Side-chain swaps in a minibinder for lactoylglutathione lyase

The target was lactoylglutathione lyase from Alphaproteobacteria.

Target sequence: MQLDHITIRTSDLPRARAFFLEVFPDLEERPRPKAIERIPGHWLYSGEEPIVHLIGSFGGQLAHGGEAWDHIGFRLDDFAGFRDRLERLKIAYAPMELPELCERRLFFRTPGGPLIEAVFRDTQN

Starting binder: SRREMRLIADGLISLRAMAKDEPGYDKKEMLSVLDDIKREVEKDPDLTRGQIRELKRLINRIKRIVQ

In silico complex, binder last:
Amino acid sequence: MQLDHITIRTSDLPRARAFFLEVFPDLEERPRPKAIERIPGHWLYSGEEPIVHLIGSFGGQLAHGGEAWDHIGFRLDDFAGFRDRLERLKIAYAPMELPELCERRLFFRTPGGPLIEAVFRDTQN
Amino acid sequence: SRREMRLIADGLISLRAMAKDEPGYDKKEMLSVLDDIKREVEKDPDLTRGQIRELKRLINRIKRIVQ
């Protein structure tokens, strides 16, 4: 299992960007794909991976001083075993299939509400 | 490429999470952004026809949440 990324909603993108780049000097901003440039946001890379995603709030009500956790993403193996465990624990989840990526994703929440994304890259050509 | 599609999907999933979870965001602006993403996806040279179709399906699902 690997931590894939964190996503943070903010009403002040320049402030959040400066914070992460100053606190974590190994992070580097790189351009997002052109198709999603209209989403207000910044992606901060460690090596080749965008591990911190900042997203604007579209004027939303953010409870903790203008920022909120959007979700946390994990990369895992064994989709069936993980799904079966969520069912045994009676944890509600939403599946998403992305066949063109050879990926399946599961979305579920902690008891307090924060969203988790589980990404399964079960590649078969 | 799969990487191009994955990065676009990740951006869309952040919008989906906000649309399901956040009160008070500007729905008109988010719908406008989603329509622009759909147009850009259609003309992205790094996406196959299947990838474009799948991303548009995801965009439409998010629009239903917003609406």

All structures and outcomes here were computed, and none was tested by experiment.

1. The first mutant carried Y25P, at a binder loop tyrosine that rested against target F58. It was predicted to bind worse than the starting design, which remained the reference. Proline still touched F58, but probably replaced the aromatic ring poorly or constrained the loop.

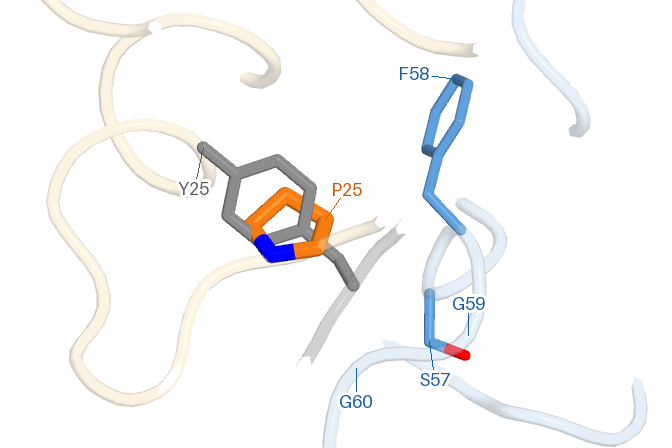
Y25P near target F58 and G59, with the old side chain gray, the new one orange and target residues blue. Here and below, any dashes link polar atoms that lie close in one sampled model; the description keeps to bonds found in a majority of the models.

2. S14D, M18V, D26N and I37V were made together. S14 had grazed target T7, I55, D70 and H71, and M18 had lain against target R9, I55, S57 and F58. D26 had shared a backbone hydrogen bond with target F58, and I37 had touched target A35, I36 and I39. Computed binding went up, and this mutant became the reference. D14 hydrogen-bonded to target T7 and H53, N26 kept the backbone bond, and both valines touched less than their predecessors. The aspartate was a plausible source of the gain, though this mutant alone could not show that.

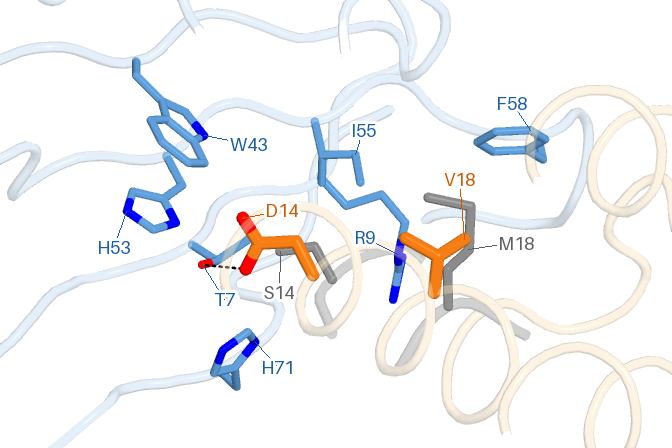
M18V and S14D among target T7, R9, H53, I55 and F58.

3. N26V replaced the loop residue bonded to the backbone of target F58. The mutant came out behind in the prediction. Valine leaned on F58 without that bond, perhaps because its branched side chain disfavored the loop shape that aspartate and asparagine allowed.

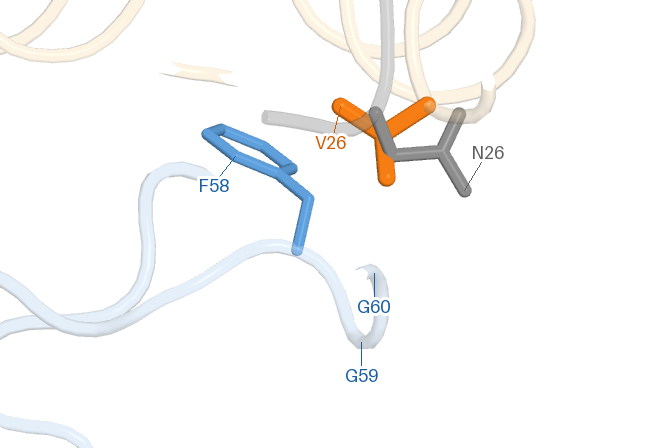
N26V beside target F58, G59 and G60.

4. This mutant combined E4Q, I8V, D14S and Q51H. E4 had touched target P33, I8 target P33, A35 and I36, and Q51 target E100, while D14 had bonded to target T7 and H53. Computed binding fell sharply. Q4, V8 and H51 kept the same partners, but serine lost the hydrogen bonds, making D14S the likeliest cause.

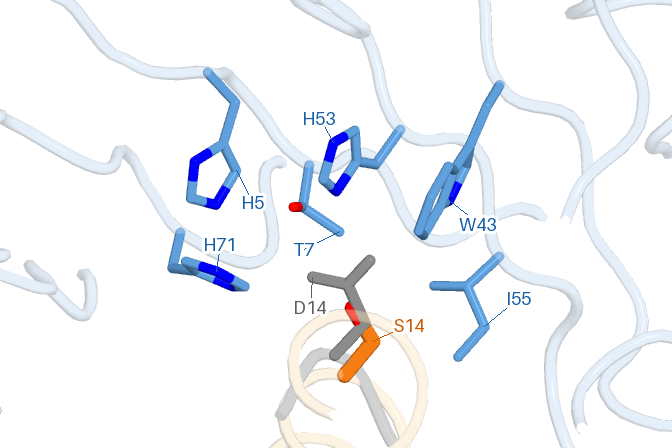
D14S with target T7, H53, I55 and H71.

5. L7F, D14S, A17F and N60R came next. L7 had rested on target P33 and W43, D14 had held target T7 and H53, A17 had brushed target D70, H71 and L115, and N60 had no regular partner. The mutant was predicted to bind much worse. F7 additionally reached target P50, F17 met target F107 and L115, and R60 stayed free. The extra hydrophobic contact apparently did not offset the lost bonds at position 14, though the phenylalanines may have carried costs of their own.

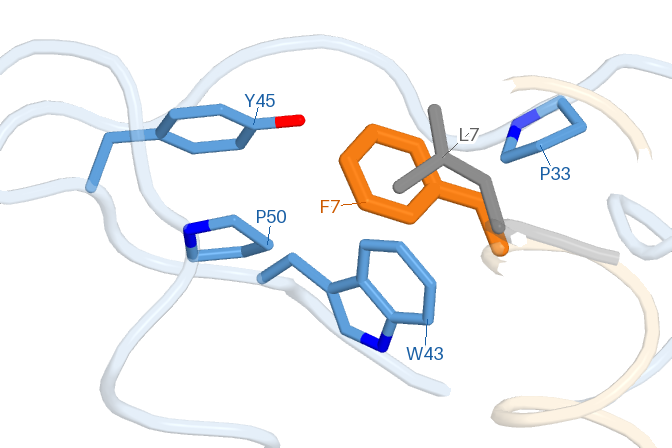
L7F among target P33, W43, Y45 and P50.

6. R16Y exchanged a first-helix arginine that lay against target F107. Computed binding was essentially unchanged, and the reference stood. Tyrosine touched both F107 and target M96, a chemically reasonable pairing that brought no evident benefit.

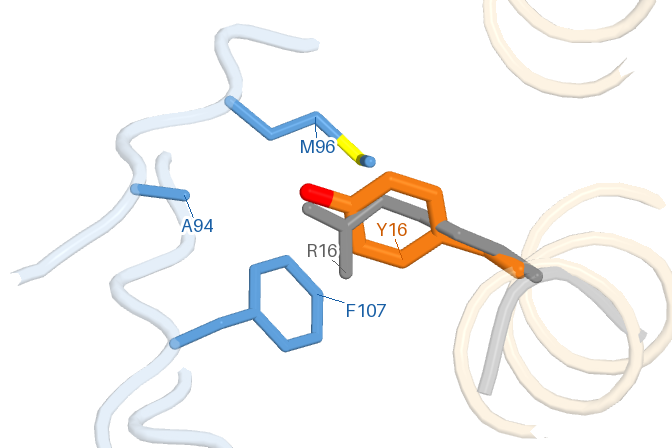
R16Y near target A94, M96 and F107.

7. D44E lengthened an acidic loop residue that only skimmed target A35. The mutant came out ahead in the prediction and became the reference. E44 had no consistent target partner. Elsewhere, binder D14 gained contact with target I55 and binder R61 with target M96, while binder D21 moved away from both the like-charged target D70 and its salt-bridge partner, target R109. These shifts did not clearly explain the gain.

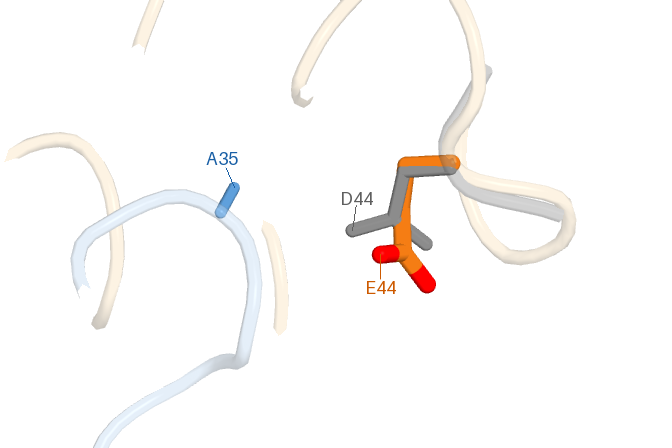
D44E and target A35.

8. R2Y, I13F, M30Y and D36E were combined. R2 had touched target L101, I13 target M96, R105 and F107, and M30 target F58, while D36 had formed a salt bridge with target R38. Computed binding dropped steeply. The new aromatic residues kept the same neighbors, and E36 touched R38 without the bridge. Crowding by the rings or the lost charge pair could have been responsible.

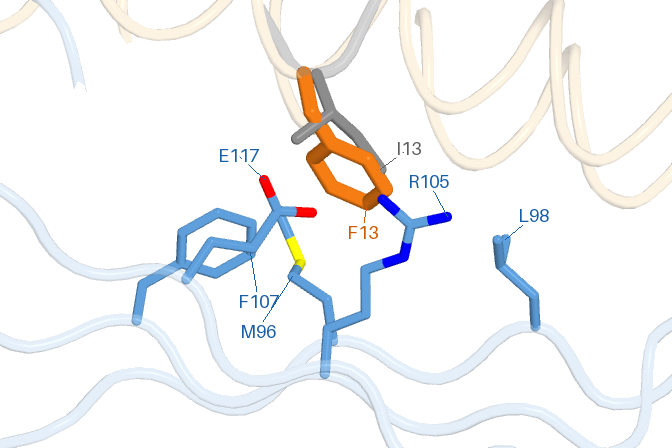
I13F among target M96, L98, R105 and F107.

9. G11E added a side chain to the first helix where glycine had just grazed target I36, I39 and W43. The mutant was predicted to bind far worse. Glutamate pressed against these residues, hydrogen-bonded to W43 and formed a salt bridge with target R32, but binder I8 lost target A35 and binder D14 lost target I55. The side chain probably disturbed the helix's close fit.

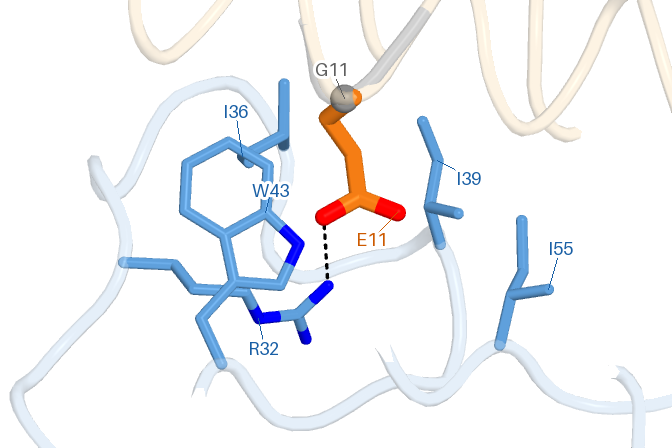
G11E with target R32, I36, I39 and W43.

10. G11Q placed a neutral side chain at the same glycine, next to target I36, I39 and W43. It finished far behind in the prediction. Glutamine contacted those residues and hydrogen-bonded to target R32, and binder I8 and D14 lost the same contacts as before. Since removing the charge did not help, bulk seemed the likelier problem.

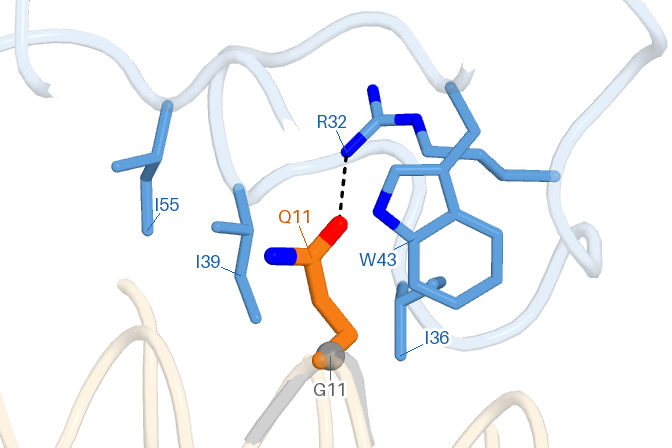
G11Q with target R32, I36, I39 and W43.

11. D14S was made alone, removing the aspartate that bonded to target T7 and H53 and touched target I55. Computed binding went down sharply. Serine made only glancing contacts, presumably being too short to reach the threonine hydroxyl and histidine ring as the carboxylate had. This swap could by itself account for the losses in mutants 4 and 5, and it supported a role for D14 in mutant 2.

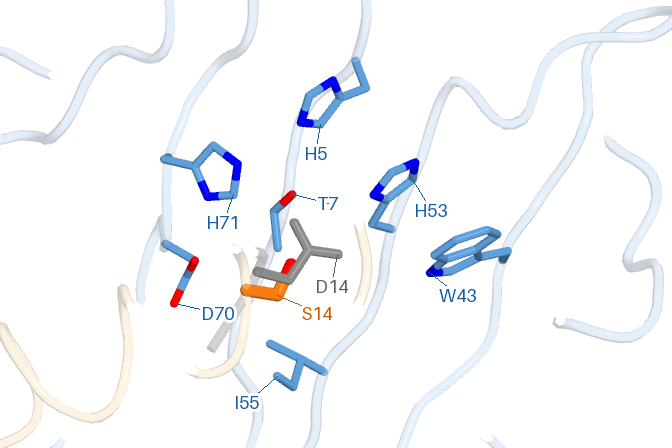
D14S alone, with target T7, H53, I55 and D70.

12. This mutant carried I8V, A9T, E29K and V41W. I8 had lain against target P33, A35 and I36, and E29 against target F58, while A9 and V41 had brushed target L101 and A35, respectively. It was predicted to bind much worse. V8 and K29 kept their partners, T9 settled against target L98 and L101, and W41 hydrogen-bonded to the backbone of A35. Binder D36 lost its salt bridge to target R38. Added bulk may have shifted the helices, but no swap could be singled out.

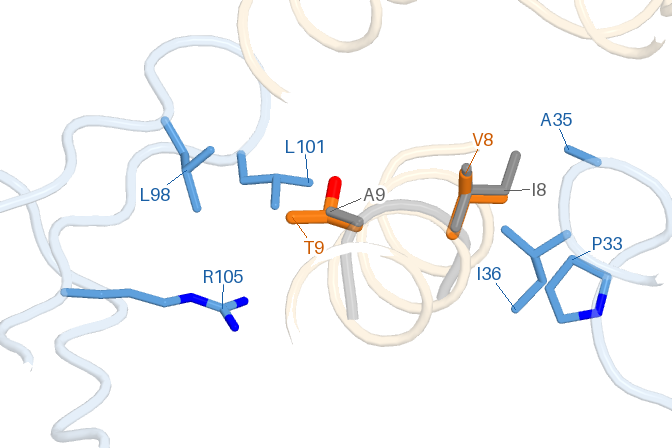
I8V and A9T near target P33, A35, I36, L98 and L101.

13. R16Y was repeated on the reference containing E44, where the arginine still touched target F107. This time computed binding went down. Tyrosine again reached target M96 as well, while binder D14 lost target I55 and binder P23 lost its backbone bond to target Q61. The ring had helped in neither background, and here it may have displaced the neighboring loop.

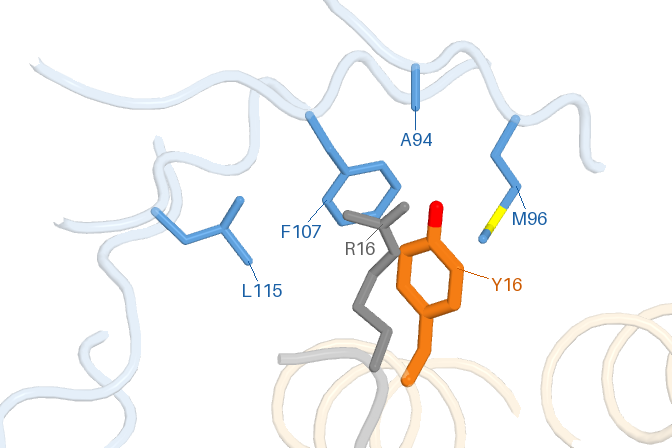
R16Y with target M96, F107 and L115.

14. E4V, E22F, G50N and Q51M were introduced together. E4 had touched target P33 and E22 target L62, while G50 had skimmed target E100 and Q51 had rested on it. The mutant fell well behind in the prediction. V4 lost contact, F22 lay against target R9 and L62, and N50 and M51 touched E100. The backbone bond from binder P23 to target Q61 disappeared, hinting at a disturbed loop, though the cause remained unresolved.

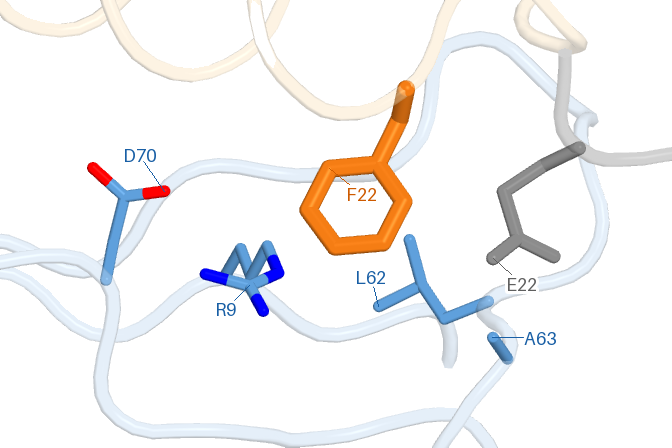
E22F near target R9 and L62, with the old binder laid onto the new pose.

15. Y25P was revisited on the current reference, whose tyrosine still leaned on target F58. Computed binding went down steeply. Proline had no stable target contact, and the backbone-to-backbone bonds from binder P23 to target Q61 and binder N26 to F58 were lost, although N26 bonded to F58 in another way. As in mutant 1, proline appeared to suit this loop poorly.

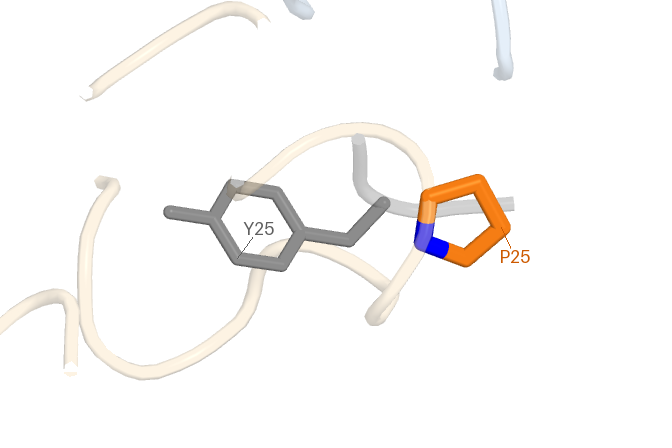
Y25P with the old binder laid onto the new pose and no target residue close enough to draw.

16. R6L replaced a first-helix arginine that touched target L101 and R121 and formed a salt bridge with target E103. The mutant was predicted to bind far worse. Leucine retained only L101. The salt bridge and the arginine's reach evidently outweighed any repulsion from the positive R121.

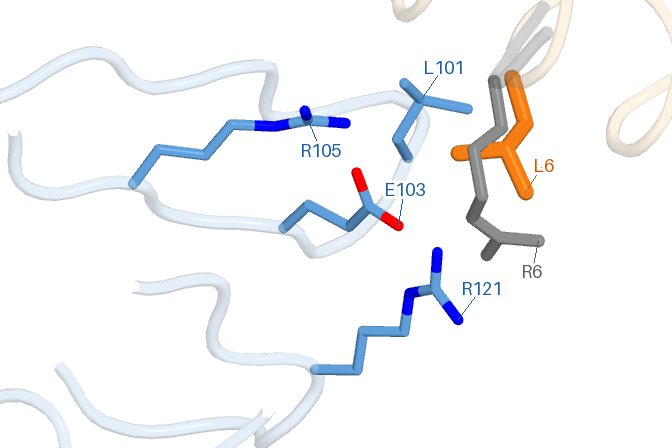
R6L among target L101, E103, R105 and R121.

17. V18A, Y25P, V37I and R61E were combined. V18 had touched target R9, Y25 target F58, V37 target I36 and I39, and R61 target M96. Computed binding went down. A18 gained a backbone hydrogen bond to R9 and I37 added target A35, but P25 and E61 lost contact. Proline was the natural suspect, given its showing alone.

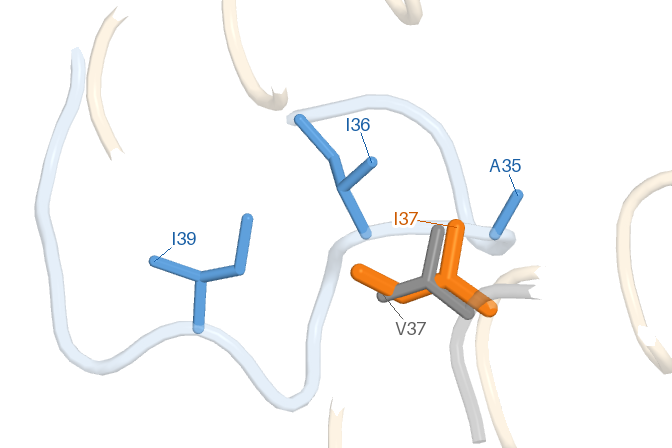
V37I beside target A35, I36 and I39.

18. P23Y changed the loop proline whose backbone bonded to target Q61. The mutant came out behind in the prediction. Tyrosine kept that bond but gained no side-chain contact, so proline's rigidity may have helped to shape the loop at this position.

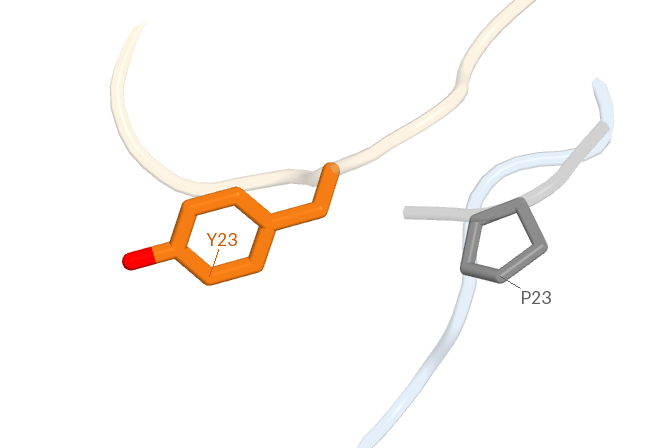
P23Y with the old binder laid onto the new pose and no target residue near enough to show.

19. R2W, G11M, R16L and V33I were made together. R2 had touched target L101, G11 had grazed target I36, I39 and W43, R16 had met target F107, and V33 had lain against target R38, I39 and F58. The mutant was predicted to bind much worse. Its placement was too uncertain for contacts to be read. Bulk at position 11 fitted the earlier pattern, but the other swaps could have contributed.

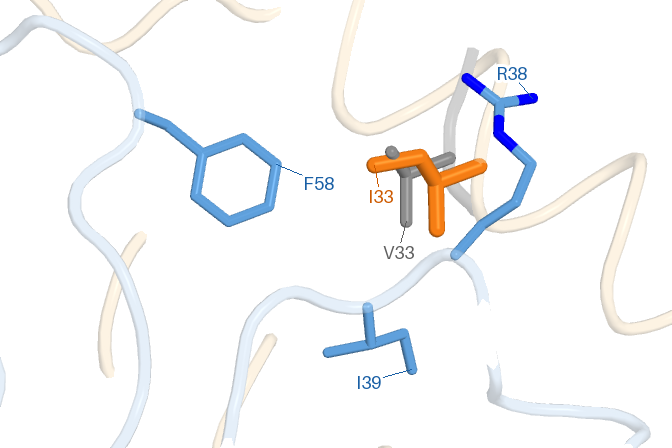
V33I near target R38, I39 and F58.

The best design was mutant 7, which carried S14D, M18V, D26N, I37V and D44E. It had a confidently modelled interface and was predicted to bind far better than the start.

Final binder: SRREMRLIADGLIDLRAVAKDEPGYNKKEMLSVLDDVKREVEKEPDLTRGQIRELKRLINRIKRIVQ

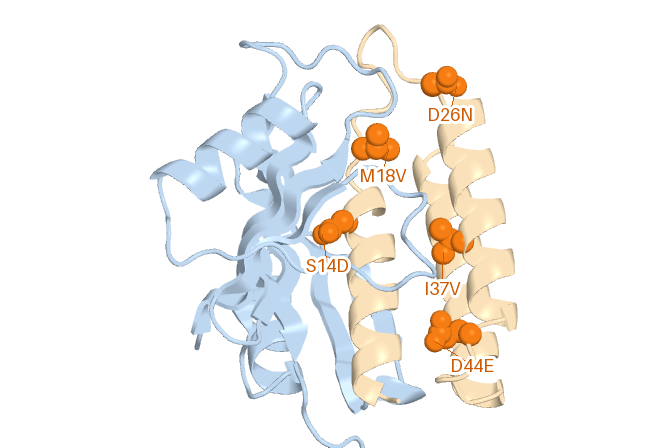
The whole final complex, with the target pale blue, the binder pale orange and side chains that differ from the start as orange spheres.

The predictions favored a closely seated first helix in the binder, with aspartate at 14 bonding to target T7 and H53, arginine at 6 pairing with target E103, and glycine at 11 leaving room for target I36, I39 and W43. Around these, binder D10 paired with target R105, L7 and I8 covered the target's P33 region, and I13 met target M96 and F107, although none of these was tested alone.

In the following binder loop, the predictions preferred proline at 23, tyrosine at 25 against target F58, and asparagine over valine at 26, preserving backbone bonds to target Q61 and F58. Glutamate at 44 was favored for unclear reasons. The swaps to avoid were serine at 14, leucine at 6, long side chains at 11 and proline at 25, while tyrosine at 16 offered nothing. Extra contacts from larger side chains repeatedly failed to raise computed binding.